Target, formate hydrogenlyase from Enterobacteriaceae (the sequence may be one domain of it): MTNIATSLEEKSLLIFNHLNKMDKFWNTYSMELITQITASERMYHHQIQPSEKGRLSISVFSGVNIHIIRSSMFGEVQIQFEVESEALGRIELPPACIDVHGNLDRCIPVQDKTGVFTHYLERLQVVYDTLLALSAEKA

Starting nanobody (VHH): QLQLVESGGGLVQAGGSLRLSCTASGSPWQMGWFRQGPGKEREFVASISVSGGRPYYVDSVKGRFTISRDNAKNTLYLQMNSLKSEDTAVYYCAALSMPGGRASVHWGKGTRVTVSS

Folding the sequences together gives this model.
Amino acid sequence: MTNIATSLEEKSLLIFNHLNKMDKFWNTYSMELITQITASERMYHHQIQPSEKGRLSISVFSGVNIHIIRSSMFGEVQIQFEVESEALGRIELPPACIDVHGNLDRCIPVQDKTGVFTHYLERLQVVYDTLLALSAEKA
Amino acid sequence: QLQLVESGGGLVQAGGSLRLSCTASGSPWQMGWFRQGPGKEREFVASISVSGGRPYYVDSVKGRFTISRDNAKNTLYLQMNSLKSEDTAVYYCAALSMPGGRASVHWGKGTRVTVSS
């Protein structure tokens, strides 16, 4: 019992420290996106919307929503990207992860403000390309 | 270079069924169906999630249409049952790819479905 209890206490601390570290990476990532989206609302026509813990919701042209969702509590931060609207339906974009070293998709430190924002803009481009394709087909 | 080829369109009587197919030449991330009826804007019909096989449908086709994907064949299907005249449209396959981290949307040329009353 004593050896087992000591081992569980050590494992509990390791797990707790890992979770806190990964939460910090998620918070850094999400706060940077909030900051840059807010600063660029007129340029990209996107706006942060109210959302729940572990989720970022962005309105694009007041008619399309992008949801950035933390989908994992353990291990690496797993990130889902969903697009929804009446015009586009539901589009599931390629997921991302933040690893134990704080790198988005293994190559972008979450502290790299330009890299993090560019990663998001690549997903916003899908919304733009789809909207442009729908507009062209109407003509 | 992702290319999409649709097939399976045609003329069918109301209440009938058709199955559309779309074969991709590459390895798309997500695929879906859109349609454009006479005098209407192109609209979303159905899509299927990559990871879980979860379908999503516009309300007007729920219960009548079934989307599915065969990843081994890179082929997307739309089973259309209980067809109505309102389903008359050109049906377009759409696919998402992410070559080099850059998202790209691809469209097929469409296949026409005509539902006669």

Residues are numbered sequentially along each chain, not by an antibody scheme. All structures and binding effects described here were predicted by computation, and none was measured.

The site had two parts. One was a stretch of target strand and loop from Leu88 to Pro95, offering backbone hydrogen bonds, hydrophobic side chains and the charges of Arg90 and Glu92. The other was a helical face from Glu122 to Leu134.

In the starting binder, Trp29 and Gln30 of CDR1 hydrogen-bonded to the backbone of target Glu92. Around CDR2, Ser47 bonded to the backbone of target Arg90, Tyr56 rested against that arginine, and Arg54 formed a salt bridge with target Glu92. CDR3 reached both parts of the site, while framework residues Phe34, Arg42 and Trp107 covered the end of the helix and Phe44 lay against target Leu88 and Gly89.

## Round 1: Trp29 to Phe

Mutating Trp29 to Phe in CDR1 reduced predicted binding relative to the starting design, which remained the parent, meaning the best design so far. The tryptophan had lain against target Leu93, Pro94 and Pro95 while bonding to the Glu92 backbone. Phenylalanine is smaller and lacks the indole NH, either of which might have mattered, but the variant could not be placed reliably on the target.

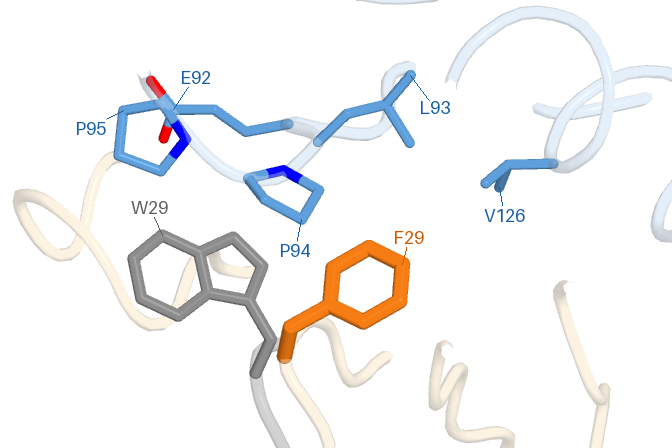
Binder Trp29 to Phe beside target Glu92 through Pro95, with the old side chain gray, the new one orange and target residues blue. In every panel, a dashed line is a polar contact in that particular model; a bond that most other predictions lack is treated as absent in the text.

## Round 2: Trp29 to Phe, Met98 to Trp

Pairing Trp29 to Phe with Met98 to Trp in CDR3 left predicted binding essentially unchanged, and the parent was kept. Phe29 still met target Leu93, Pro94 and Pro95 but made no hydrogen bond to Glu92. Trp98 retained the methionine's contact with target Pro94 and also reached Arg123. Set beside round 1, this suggested that the larger residue at 98 compensated for the smaller ring at 29.

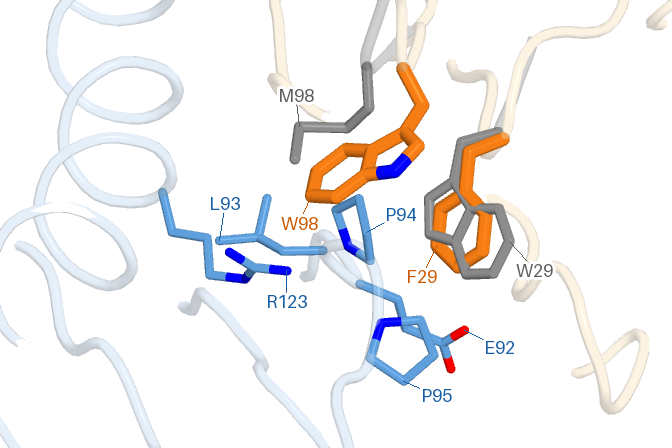
Binder Trp29 to Phe and Met98 to Trp, with target Glu92 through Pro95 and Arg123.

## Round 3: Trp29 to Leu, Leu96 to Asp

The calculation disfavored Trp29 to Leu combined with Leu96 to Asp, and both were dropped. In the parent, CDR3 residue Leu96 sat against target Leu93 and Val126. A carboxylate would probably be costly to bury there, and leucine at 29 offers less surface to the target's prolines. No dependable complex emerged, and the two effects could not be separated.

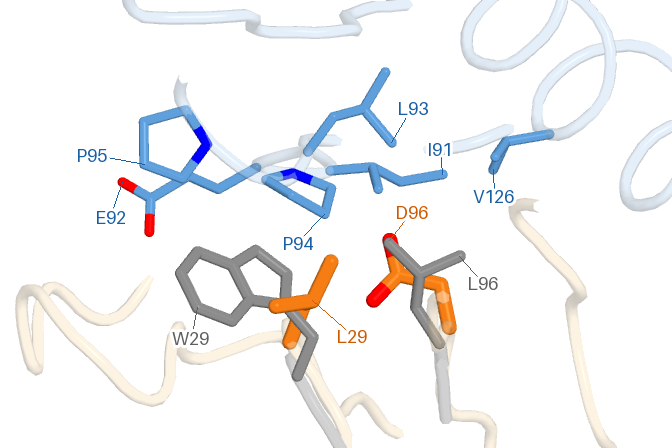
Binder Trp29 to Leu and Leu96 to Asp laid onto the parent's pose, with target Ile91 through Pro95 and Val126.

## Round 4: Ser49 to Glu, Arg102 to Gly

Ser49 to Glu in CDR2, together with Arg102 to Gly in CDR3, gave a poorer predicted binder that was not kept. Ser49 had only grazed target Glu92, as Arg102 had target Gln125. Such light contacts explained little, and the variant's position was uncertain. Repulsion between the new glutamate and target Glu92 was one possible cause, and a more flexible CDR3 another.

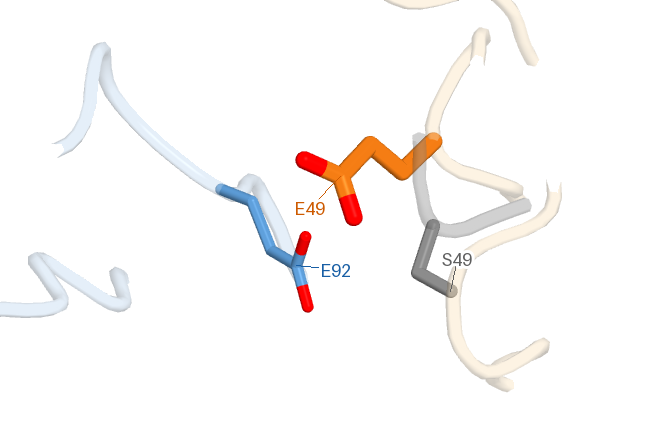
Binder Ser49 to Glu beside target Glu92.

## Round 5: Trp29 to Tyr, Leu96 to Gln

Predicted binding was reduced by Trp29 to Tyr with Leu96 to Gln, so the parent stood. The model did not settle on a binding mode. Tyrosine preserved an aromatic ring, but glutamine put a polar amide where leucine had met target Leu93 and Val126. This was consistent with a hydrophobic preference at binder position 96, although, as in round 3, position 29 had changed too.

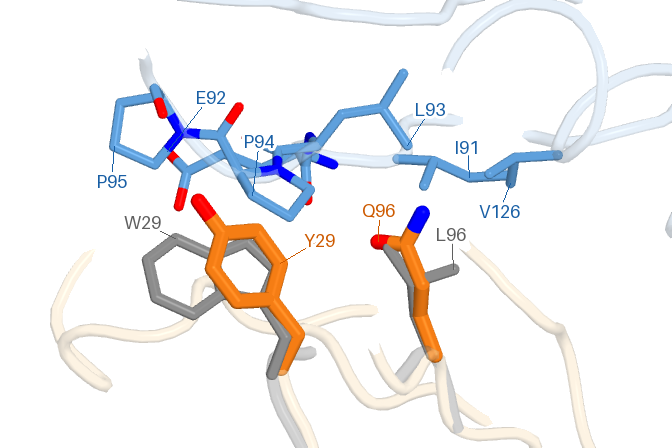
Binder Trp29 to Tyr and Leu96 to Gln superimposed on the parent's pose, with target Ile91 through Pro95 and Val126.

## Round 6: Val50 to Trp, Ser51 to Asn

The adjacent CDR2 mutations Val50 to Trp and Ser51 to Asn were disfavored by the calculation and discarded. Val50 had used its backbone to bond to target Glu92, whereas Ser51 had no lasting contact. A bulky indole may have disturbed the loop's approach to the glutamate, but there was no trustworthy pose to confirm it.

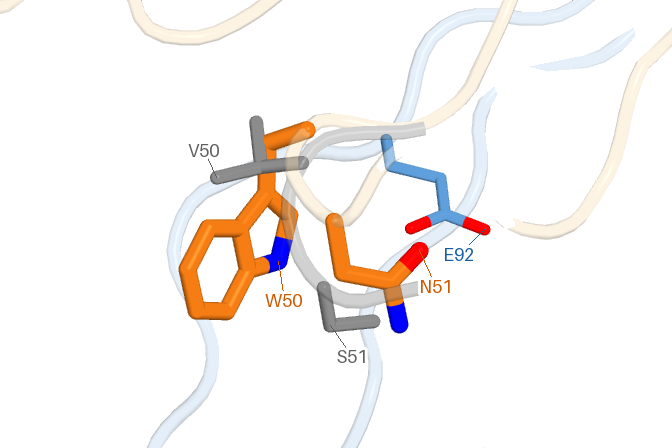
Binder Val50 to Trp and Ser51 to Asn near target Glu92.

## Round 7: Gly52 to Ser

Gly52 to Ser in CDR2 improved predicted binding, and the variant became the parent. Where glycine had made no steady contact, serine hydrogen-bonded to target Glu92. Binder Ser49 and Tyr56 also gained hydrogen bonds to that residue, with Ser49 now packed against it.

In exchange, target Glu92 lost its bond to the binder's Val50 backbone and its packing with Gln30, and binder Arg42 left target Leu134. A carboxylate can accept hydrogen bonds from several directions, so the gain plausibly came from gathering hydroxyl groups around it.

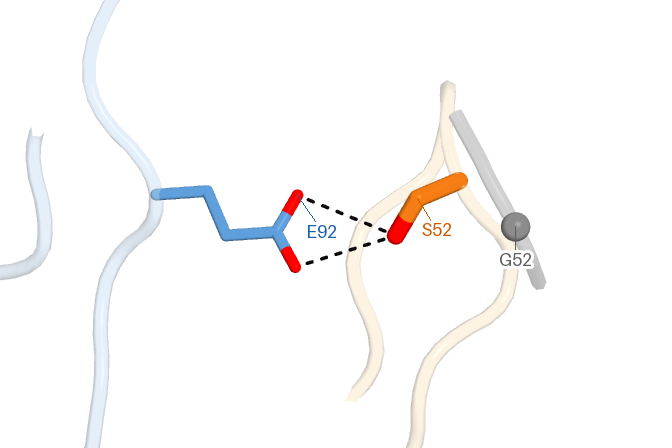
Binder Gly52 to Ser beside target Glu92.

## Round 8: Met98 to Trp

On the Ser52 parent, Met98 to Trp made a poorer predicted binder, and methionine was retained. Met98 had touched target Pro94 and Val126, while the tryptophan kept Pro94 and traded Val126 for Arg123. Binder Val105 also lost target Ala133, although Gln30 gained packing with target Glu92 and Phe34 with target Leu88. The flexible methionine may have fitted between the target's loop and helix more easily than a rigid ring in this background.

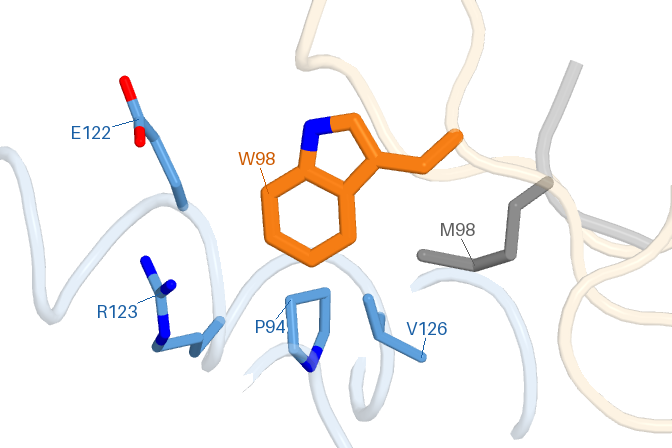
Binder Met98 to Trp among target Pro94, Glu122, Arg123 and Val126.

## Round 9: Ser51 to Arg, Tyr56 to Thr

Ser51 to Arg and Tyr56 to Thr, in and beside CDR2, were together favored by the calculation and carried forward. Arg51 formed a salt bridge with target Glu92 from a previously idle position. Thr56 gave up the tyrosine's hydrogen bond to that glutamate but stayed against target Arg90.

Elsewhere, binder Glu41 paired with target Lys138 and Trp107 reached target Glu137, while binder Arg54 came close to the like charge of target Arg90. Charge pairing at Glu92 was a reasonable explanation for the gain, but neither mutation was tried alone.

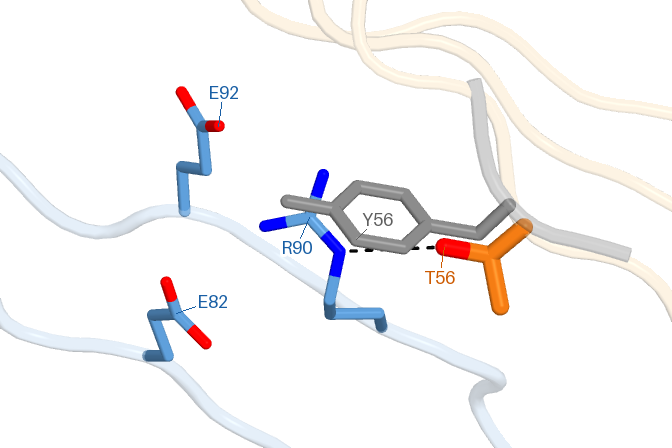
Binder Tyr56 to Thr with target Glu82, Arg90 and Glu92.

## Round 10: Gln30 to Tyr, Ala103 to Gly

With Gln30 to Tyr in CDR1 and Ala103 to Gly in CDR3, predicted binding was greatly reduced, and the parent stayed. Gln30 had bonded to the backbone of target Arg90 and Glu92 while lying against Ile91. Ala103 had touched target Val126 and bonded through its backbone to Asp129. The variant had no well-defined placement. Tyrosine cannot reproduce an amide's donor and acceptor geometry, which made position 30 a suspect, though the pair left the cause open.

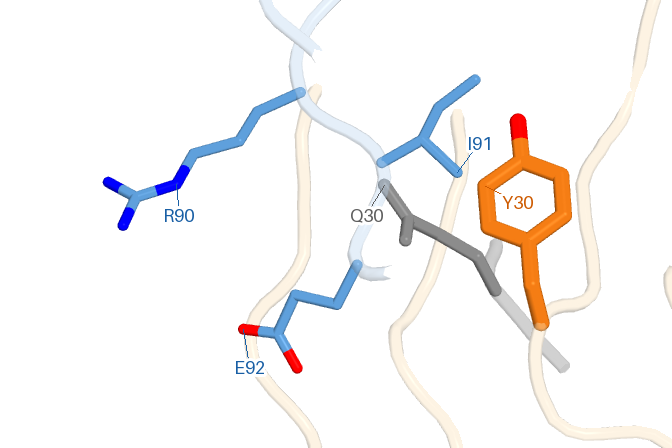
Binder Gln30 to Tyr beside target Arg90, Ile91 and Glu92.

## Round 11: Met98 to Trp

Met98 to Trp, now on the parent carrying Arg51, Ser52 and Thr56, was disfavored by the calculation and set aside. This time the tryptophan kept target Pro94 and Val126 and added Glu122 and Arg123, while binder Trp107 lost target Glu137. The local contacts did not explain the result: touching more of the target did not bring stronger predicted binding.

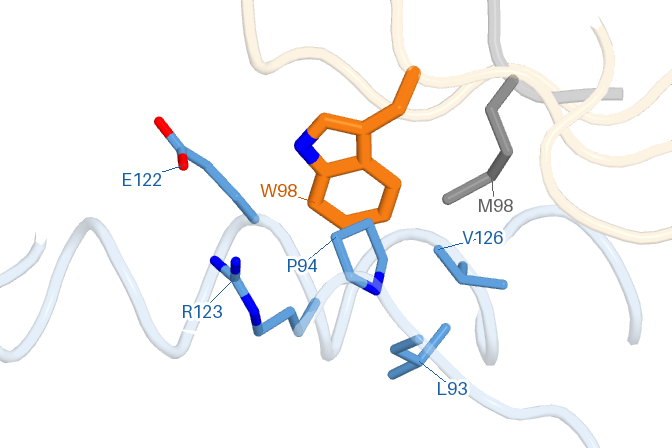
Binder Met98 to Trp with target Leu93, Pro94, Glu122, Arg123 and Val126.

## Round 12: Trp29 to Phe, Ala103 to Gly

Combining Trp29 to Phe with Ala103 to Gly produced a far better predicted binder, which became the parent. The nanobody shifted on the target. Phe29 lay against target Glu92, Leu93 and Pro94 without the tryptophan's hydrogen bond. Gly103 exchanged the alanine's contacts with target Val126 and Asp129 for a backbone-to-backbone hydrogen bond with Glu122.

Binder Arg42, Leu96 and Met98 gained packing against target Leu134, Ile91 and Arg123, respectively. Salt bridges from binder Glu41, Arg42 and Arg54 to target Lys138, Glu137 and Glu82 were lost. The two smaller residues may have permitted a closer fit worth more than those ion pairs. Each mutation had appeared in a disfavored variant earlier, and neither was isolated on this parent, so the credit belonged to the pair in this context.

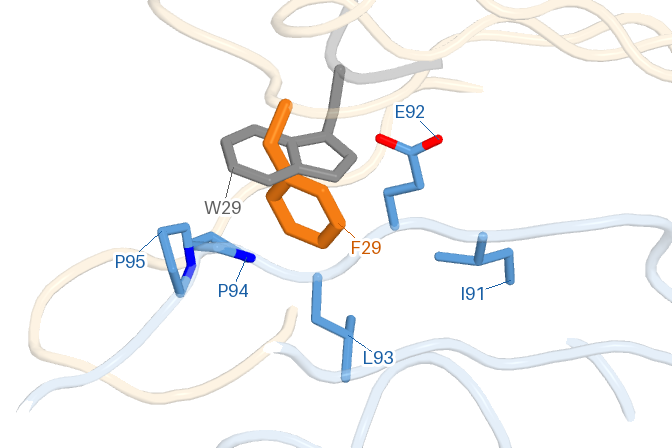
Binder Trp29 to Phe beside target Ile91 through Pro95.

## Round 13: Ser47 to Tyr

The calculation strongly disfavored Ser47 to Tyr, at the base of CDR2, and serine was kept. Its hydrogen bond to the backbone of target Arg90 had been present in both the starting design and the parent. Tyrosine carries its hydroxyl much farther out and probably could not fit so near the strand, though the predicted complex was too uncertain to show this.

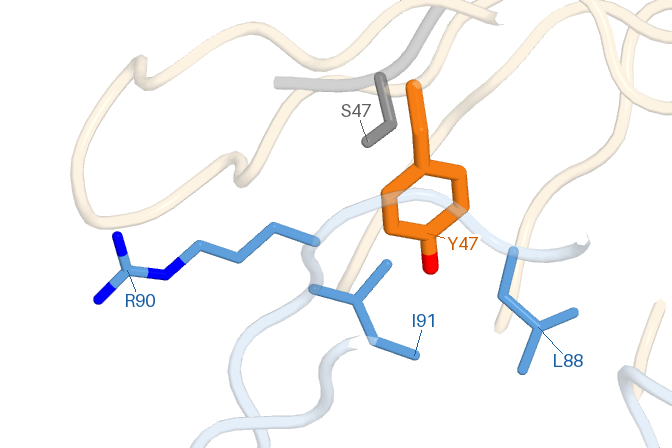
Binder Ser47 to Tyr with target Leu88, Arg90 and Ile91.

## Round 14: Gln30 to His

Gln30 to His gave a far poorer predicted binder and was not adopted. The glutamine had bridged the backbone of target Arg90 and Glu92 and rested on Ile91, whereas the histidine variant found no convincing orientation. Histidine can also donate and accept hydrogen bonds, so this single mutation suggested that glutamine's particular reach and shape mattered, in agreement with round 10.

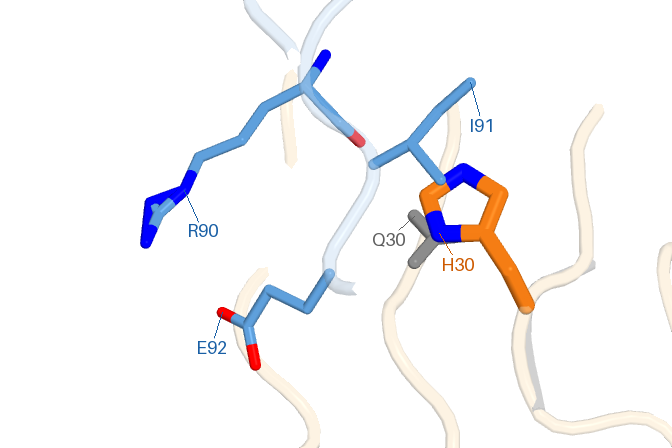
Binder Gln30 to His overlaid on the parent's pose, with target Arg90, Ile91 and Glu92.

## Round 15: Gly103 to Glu

Mutating Gly103 to Glu sharply reduced predicted binding, leaving the parent in place. Glycine had bonded to the main chain of target Glu122, and the variant could not be positioned with confidence. A long acidic side chain might have crowded the helix, repelled target Glu122 or prevented a loop shape available to glycine. Alanine had been accommodated in the earlier pose, consistent with room for only a small residue.

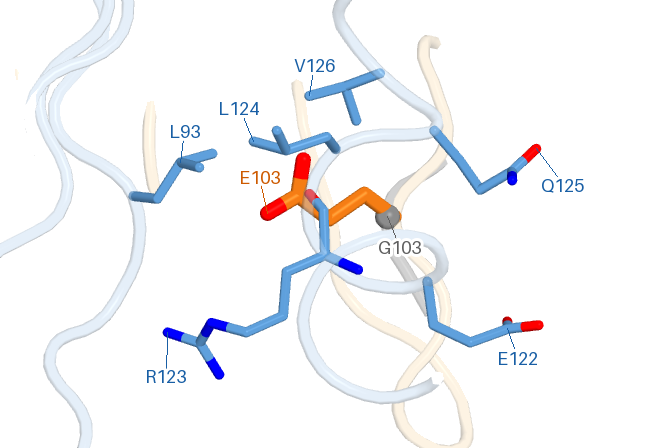
Binder Gly103 to Glu laid onto the parent's pose, with target Leu93 and Glu122 through Val126.

## Round 16: Arg54 to Asp, Gly101 to Gln

Arg54 to Asp in CDR2 with Gly101 to Gln in CDR3 was heavily disfavored by the calculation, and neither was kept. Asp54 turned a like-charge encounter with target Arg90 into a salt bridge. However, Gln101 lost the glycine's glancing contacts with target Glu122 and Arg123, and the binder moved. Its Arg102 lost packing with target Glu122 and a hydrogen bond to Gln125, and its Arg42 left target Leu134. The losses along the helix appeared to outweigh the new charge pair, though either mutation could have caused them.

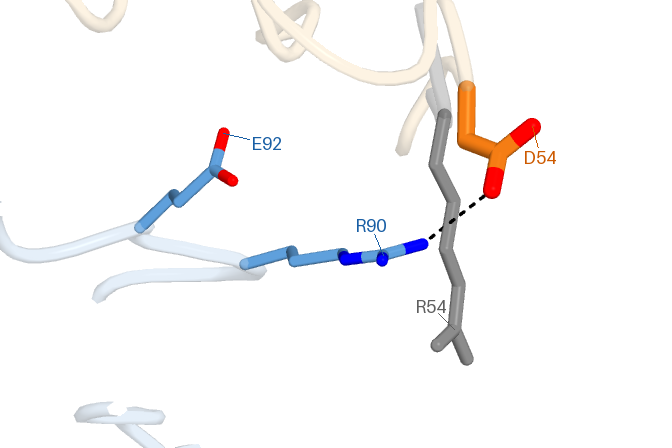
Binder Arg54 to Asp near target Arg90 and Glu92.

## The resulting design and the target's preferences

The best design overall came from round 12: QLQLVESGGGLVQAGGSLRLSCTASGSPFQMGWFRQGPGKEREFVASISVRSGRPTYVDSVKGRFTISRDNAKNTLYLQMNSLKSEDTAVYYCAALSMPGGRGSVHWGKGTRVTVSS

It carried Trp29 to Phe, Ser51 to Arg, Gly52 to Ser, Tyr56 to Thr and Ala103 to Gly. It was a far better predicted binder than the starting nanobody, with a confidently modelled interface.

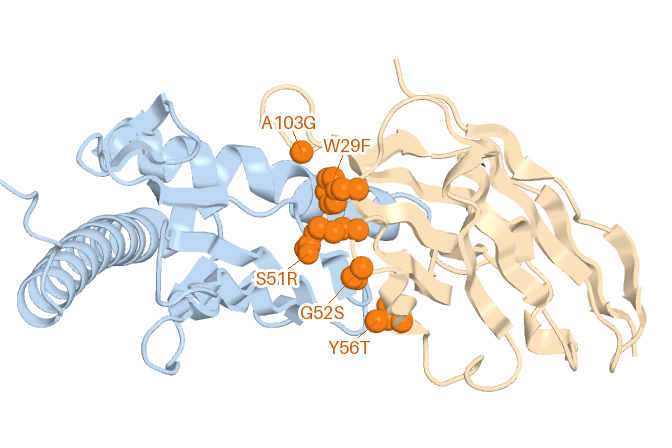
The whole final complex, with the target pale blue, the binder pale orange and side chains that differ from the start as orange spheres.

Along the target strand, the predictions favored backbone recognition by glutamine at binder position 30 and a small serine at 47, joined in the final model by Thr56. Around target Glu92 they favored hydroxyl donors and positive charge, supplied by Ser49, Ser52 and Arg51. The hydrophobic surface of target Ile91, Leu93, Pro94 and Val126 was best served by an aromatic ring at binder position 29, leucine at 96 and flexible methionine at 98. Phenylalanine at 29 was favored only alongside Gly103 on the revised CDR2 background.

Against the helix, the favored arrangement placed binder Gly103 at the backbone of target Glu122, with Arg102 engaging target Glu122 and Gln125. Binder Phe34, Arg42, Val105 and Trp107 covered the rest of that face and Phe44 met the target's Leu88 loop, though these five were never varied.

The predictions argued against rings at binder positions 30 and 47, glutamate at 103 and, once Ser52 was present, tryptophan at 98. More tentatively, because the mutations came in pairs, they argued against polar residues at 96, acid at 49, bulk at 50, and replacing Arg54, Gly101 or Arg102. They favored a binder that fitted strand and helix together, even at the price of individual salt bridges.